# Designing a minibinder against FlaD2

The target is the Fla cluster protein FlaD2 from Haloferacales.

Target sequence: MSGDATGPESRPDSQPVADGRGAEERHPEDVRFGERARALAAEAREARESFDPPPSSAADRRALECARDGVGPAVSLYIRARTGDRLVSFTGEEFELLHRAMNDWLAMYARCYGVDLDADFTVREAAEVLLRTHDVVDTAQLLTCVPERR

Starting binder sequence: QNLFIEFILLFALYKSDLEERPEEFSKEFKEIYSKATEKEKEQMKEFAKNLSGKYKPFLEKLLKEVQ

Backbone model:
């Protein structure tokens, strides 16, 4: 009992699992990609929390930096995972973190131009655009429609 | 693992910034090229041949430097 041990918040949390879990059975490359996805998500979250939209005169340069340094690395990780000799498996959490990393940077990209975008694109669609355009800035523009083309 | 893909990803990252950061692209390109198989090198040369616009001469020059 214990009784209400199932109360509101027993920490789902680091609750240990049975011995002999398959943690050591993930392929090392899958673990490495997952660690990269987690790092990219943390970097994107930190950047978004401190993001200060640029003045109009710096908008293009800051948007390029968001695309090149944020969107590109996230999308590239997915592409590498899908194009190697062995397909890499992300956990569901790792894939969601990669998704968030990319969309955080796309939201920042749009904010460079004064647009509040609820970015919820899929990594797959971004990868398809990147592979067709060979240009991470064009990819961000095509996905977000920001800025509008002249 | 797939060095043609690595080349495409590198190019995609730097394409819009090549005027400001050509040396960073060139350095990483040379590392990728040195590891690539002959098939992958052929794919990179074909990619450059099919490019149009202002980035074609830049890539063709780099490909000559590493050959």

Nothing here is measured: all structures and effects on binding are computed predictions.

## Helix 3 and the start of helix 1

Trial 1. The binder's K41, in helix 3, has no lasting contact with the target. Would K41R give a stronger or weaker predicted binder?

Prediction: Stronger, so the substitution is carried forward. R41 makes no lasting contact either. The binder's R21 is no longer close to the target's R68, which may ease repulsion between positive charges, but the contacts offer no direct explanation.

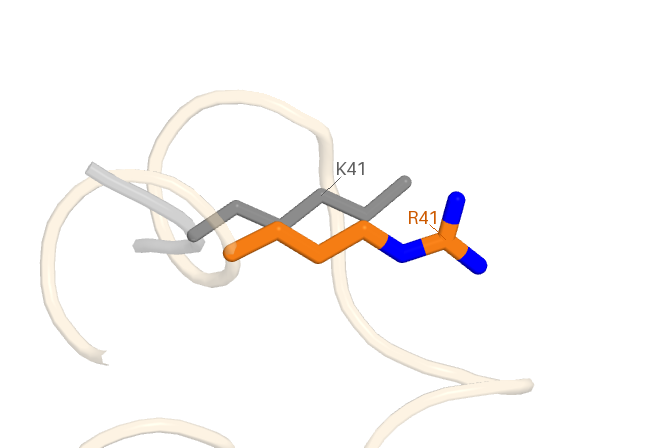
K41R, with no target residue near enough to draw; close-ups show old side chains in gray, new ones in orange and target residues in blue. Each close-up shows one of several predicted models, with close polar atoms joined by dashes; the text follows the consensus of the predictions, so the two can differ.

Trial 2. The binder's I5, in helix 1, grazes the target's I79 and T83. In what direction, if any, would I5F move predicted binding?

Prediction: Sharply downward. F5 rests against the target's T83 and L131, so contact is not lacking. The rigid ring may be too bulky for the helix to settle well.

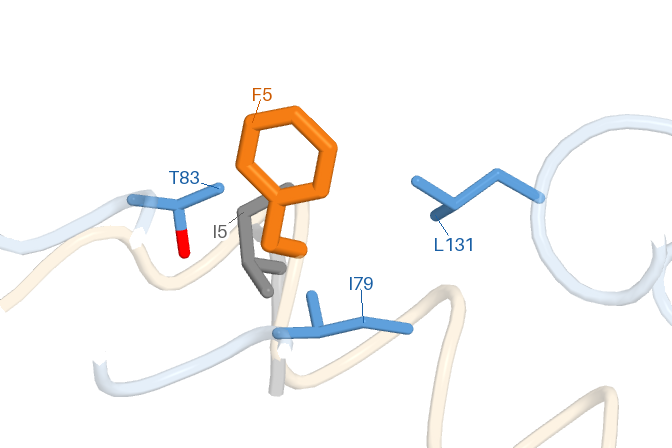
I5F with the target's I79, T83 and L131.

Trial 3. The binder's E6 lies against the target's R80 and forms a salt bridge with it. What is the modelled net effect of E6R?

Prediction: A large loss in binding. The variant cannot be placed reliably on the target. Reversing the charge probably turns attraction to R80 into repulsion.

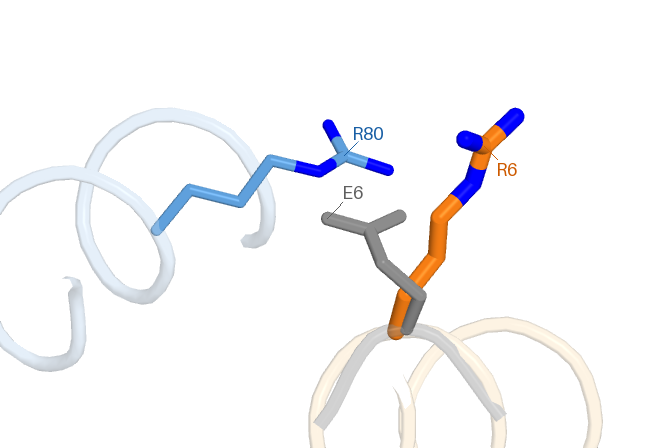
E6R overlaid on the earlier design's pose, with the target's R80.

## The loop after helix 1

Trial 4. The binder's E20 forms a salt bridge with the target's R61. Would you expect E20Y to bind more strongly or more weakly?

Prediction: More weakly. Y20 only brushes R61, and a neutral ring seems a poor replacement for the charge pair.

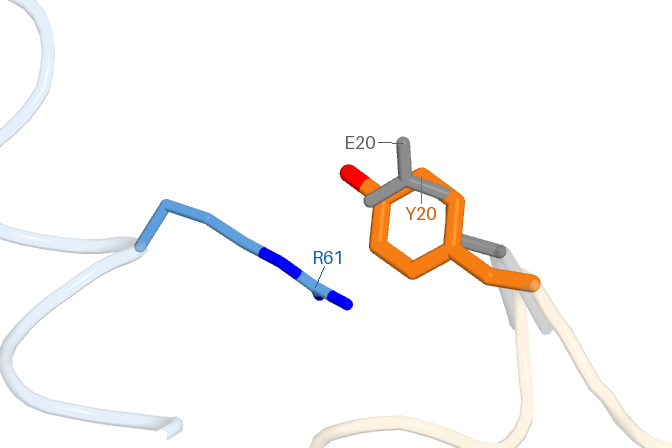
E20Y with the target's R61.

Trial 5. The binder's D17 forms salt bridges with the target's R61 and R68 and touches its L64. Which way, if any, would D17V shift predicted binding?

Prediction: Upward, and V17 joins R41 in the best design so far. The valine sits against the target's L64 and R68. The binder's L13 leaves the target's G72 for R68, gaining side-chain contact and a backbone hydrogen bond. Meanwhile, the binder's Y14 loses touch with R68, and its R21 comes close to that like charge again. Nonpolar contact with leucine and the arginine's carbon stem, together with the new hydrogen bond, plausibly outweighs the lost salt bridges.

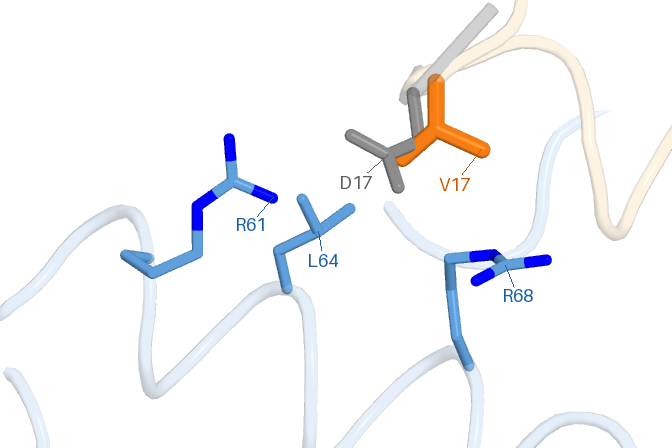
D17V with the target's R61, L64 and R68.

## From the N-terminus to the loop

Trial 6. The binder's Q1 makes a backbone hydrogen bond to the target's D85. What net effect is Q1P predicted to have?

Prediction: Essentially none, so Q1 stays. P1 has no persistent target contact, suggesting that this bond at the end of the chain contributes little.

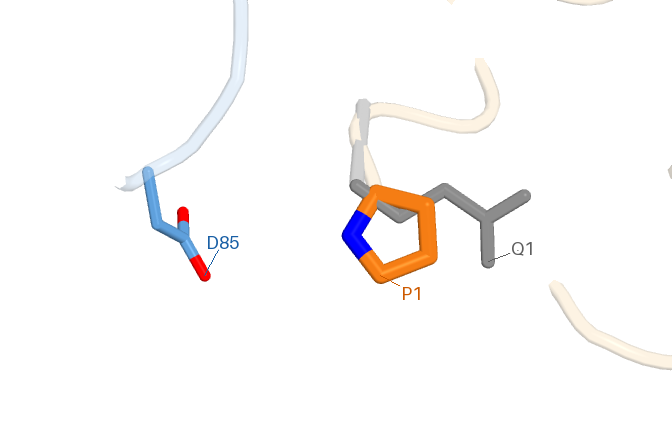
Q1P with the target's D85.

Trial 7. The binder's L9, in helix 1, nestles against the target's S76, I79 and R80. Would L9I make a stronger or weaker binder in the model?

Prediction: Neither; it is comparable, and L9 is retained. I9 touches the same residues, while the binder's L13 trades side-chain contact with the target's R68 for G72 and V136. Isoleucine probably fits because it matches leucine in size and nonpolar character.

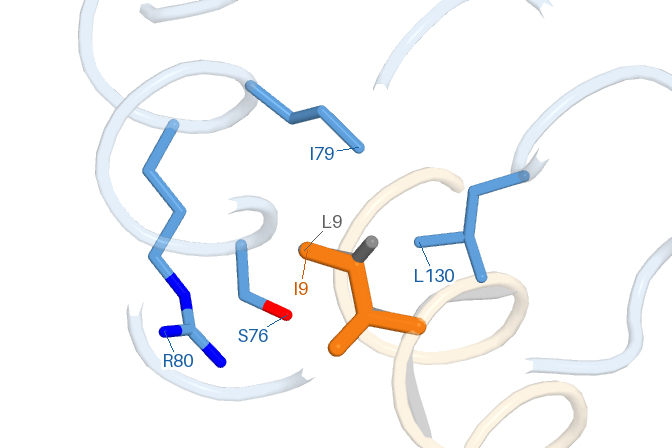
L9I with the target's S76, I79, R80 and L130.

Trial 8. The binder's K15, late in helix 1, leans on the target's D135. In what direction, if any, would K15R move computed binding?

Prediction: It stays about level, and K15 remains. R15 keeps the D135 contact and adds a hydrogen bond to the backbone of the target's T133. Either long, positive side chain seems to suit this acidic neighbor, and the extra bond may gain little over bonding to water.

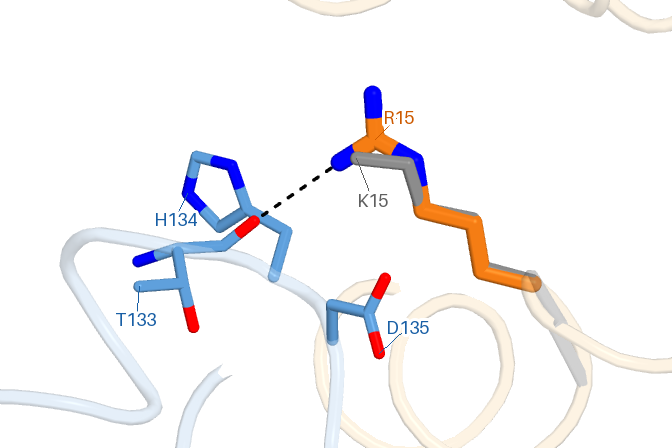
K15R with the target's T133, H134 and D135.

Trial 9. The binder's loop residue E20 still pairs with the target's R61. What is the predicted net effect of E20I?

Prediction: A large loss in binding. I20 makes no stable target contact. The binder's L13 loses its backbone hydrogen bond to the target's R68 and touches G72, while the binder's S16 meets the target's L64. Both tyrosine and isoleucine remove the salt bridge, so the negative charge likely matters here.

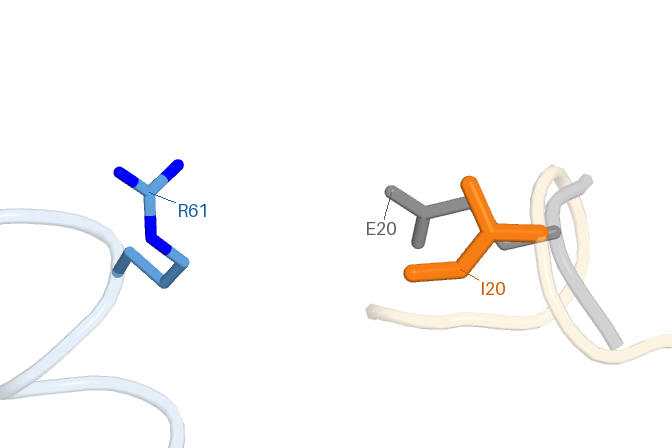
E20I with the target's R61.

Trial 10. The binder's A12, in helix 1, tucks against the target's L130 and H134, and its backbone hydrogen-bonds to that of the target's V136. Would A12M be modelled as a stronger or weaker binder?

Prediction: Much weaker. M12 touches the target's L130, L131 and H134, but the V136 bond is gone. Other binder residues suffer too: I5 loses the target's T83, F11 loses H134, and L13 loses its hydrogen bond to R68 while meeting G72. The longer side chain probably props the helix away from the surface.

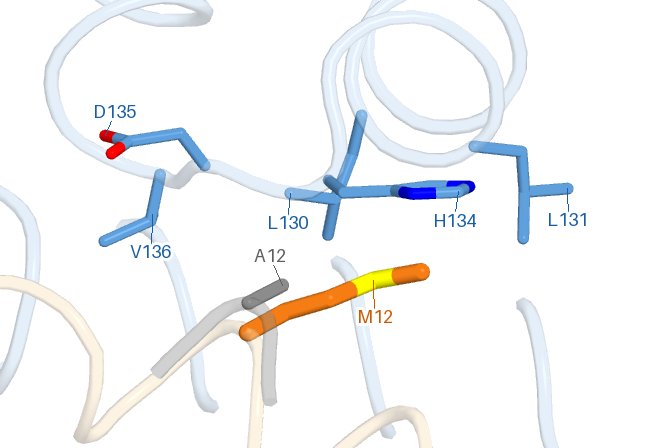
A12M with the target's L130, L131, H134, D135 and V136.

Trial 11. The binder's Q1 reaches the target's D85 through a backbone hydrogen bond. Which way, if any, would Q1D shift expected binding?

Prediction: It stays roughly put, and the substitution is not kept. D1 preserves the bond. Together with the proline result, this suggests the first residue matters little.

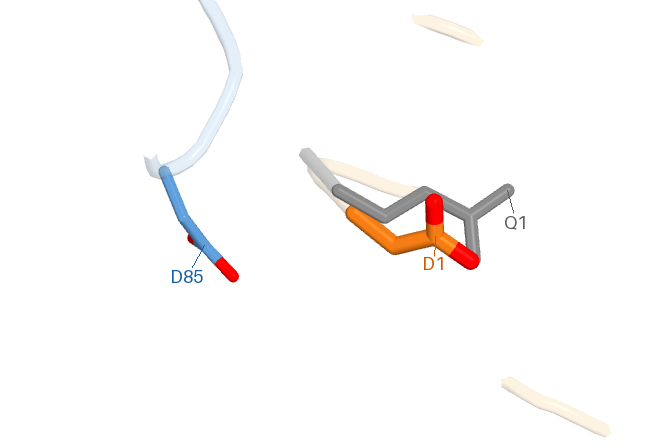
Q1D with the target's D85.

## The central face of helix 1

Trial 12. The binder's F11 rests on the target's H134. What net effect does the model give F11T?

Prediction: A large loss in binding, with no trustworthy bound arrangement. Threonine is small, polar and less suited to helices, so it probably cannot replace the ring's broad contact with the histidine.

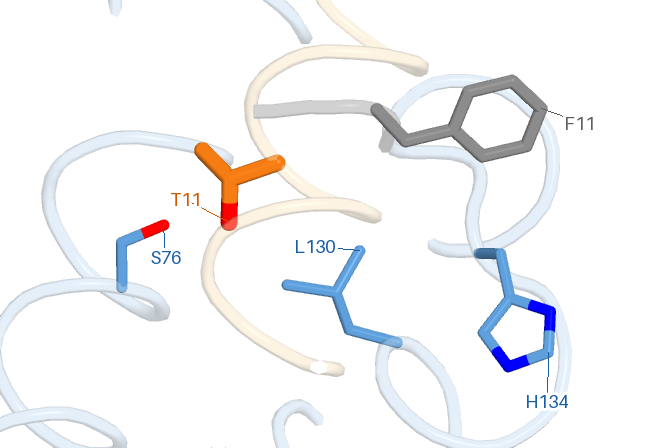
F11T overlaid on the earlier design's pose, with the target's S76, L130 and H134.

Trial 13. The binder's L13 lies along the target's R68 and makes a backbone hydrogen bond to it. Would you expect L13Y to be a stronger or weaker binder?

Prediction: Much weaker. Y13 keeps these interactions and even adds a hydrogen bond to the target's D69, so the contacts do not explain the drop. The ring may fit the space less well than leucine.

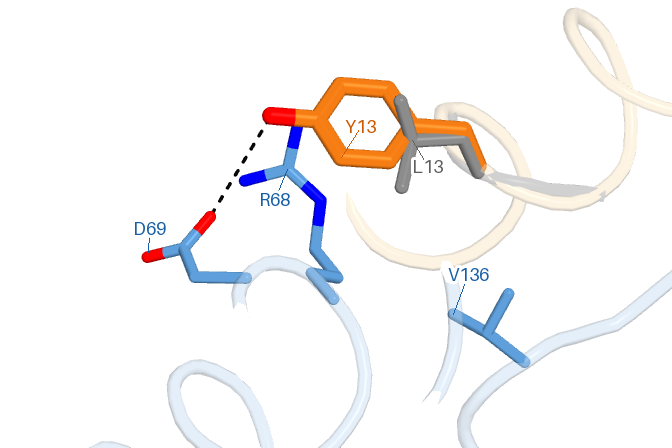
L13Y with the target's R68, D69 and V136.

Trial 14. The binder's L9 sits among the target's S76, I79 and R80. In what direction, if any, would L9K move predicted binding?

Prediction: Steeply downward. No dependable placement on the target emerges. Lysine would bring a positive charge beside nonpolar I79 and positive R80, which is probably costly.

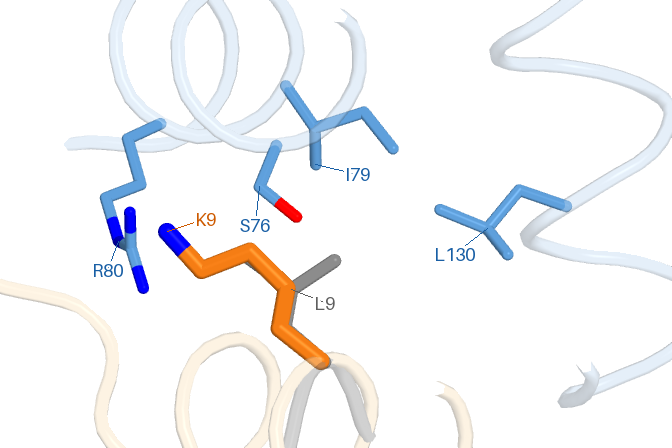
L9K overlaid on the earlier design's pose, with the target's S76, I79, R80 and L130.

Trial 15. The binder's L13 meets the target's R68 through both side chain and backbone. What is the computed net effect of L13V?

Prediction: A net loss in binding, though milder than with tyrosine. V13 retains both kinds of contact, leaving the cause uncertain. With a larger and a smaller residue both faring worse, leucine's particular shape may matter, as may its greater preference for helices.

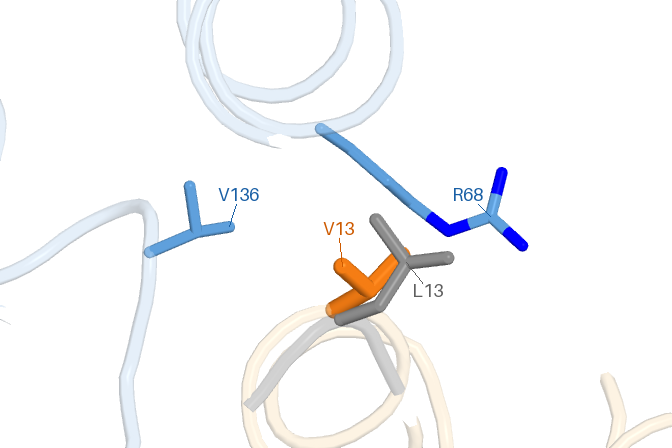
L13V with the target's R68 and V136.

Trial 16. The binder's L9 contacts the target's S76, I79 and R80. Would L9F give a stronger or weaker predicted binder?

Prediction: Much weaker, and how it would sit on the target is uncertain. Since isoleucine is tolerated while lysine and phenylalanine are not, this site appears to need a side chain that is both nonpolar and moderate in size.

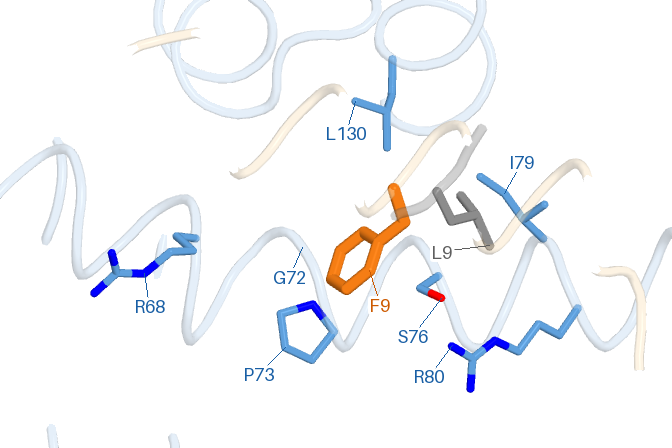
L9F with the target's R68, G72, P73, S76, I79, R80 and L130.

## The interface as a whole

The overall best design carries K41R and D17V. It has a confidently modelled interface and is predicted to bind better than the starting design.

Final binder sequence: QNLFIEFILLFALYKSVLEERPEEFSKEFKEIYSKATEKEREQMKEFAKNLSGKYKPFLEKLLKEVQ

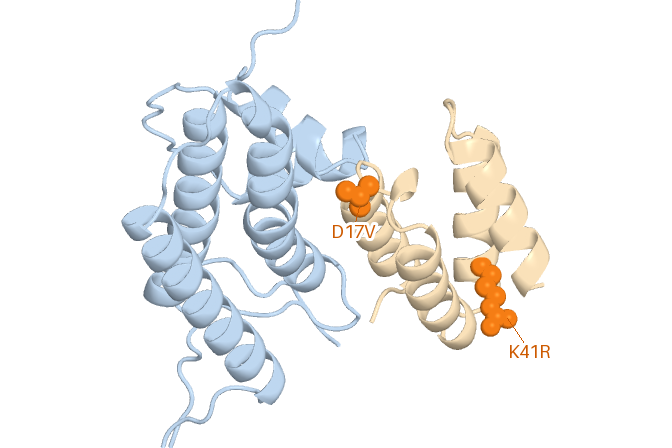
The final complex, with the target in pale blue, the binder in pale orange and the side chains of K41R and D17V as orange spheres.

The predictions favor a binder whose first helix lies close against FlaD2. On that helix they favor isoleucine over a ring at position 5, leucine or isoleucine at 9 beside the target's I79, and a small alanine at 12, where the backbone meets the target's V136. They also favor phenylalanine at 11 against the target's H134 and leucine at 13 against its R68. The binder's I8 and F47 also touch H134, and its S16 hydrogen-bonds to the target's D135, but these positions are untested.

The target's arginines call for different partners. The predictions favor glutamate at binder positions 6 and 20, opposite R80 and R61, but valine over aspartate at 17, beside L64 and R68. Arginine is preferred at binder position 41 for unclear reasons, position 15 accepts lysine or arginine, and position 1 is permissive.

The changes predicted to hurt are extra bulk at binder positions 5, 9, 12 and 13, smaller side chains at 11 and 13, positive charge facing the target's R80, and loss of the acid at binder position 20. A new contact or hydrogen bond does not by itself improve predicted binding.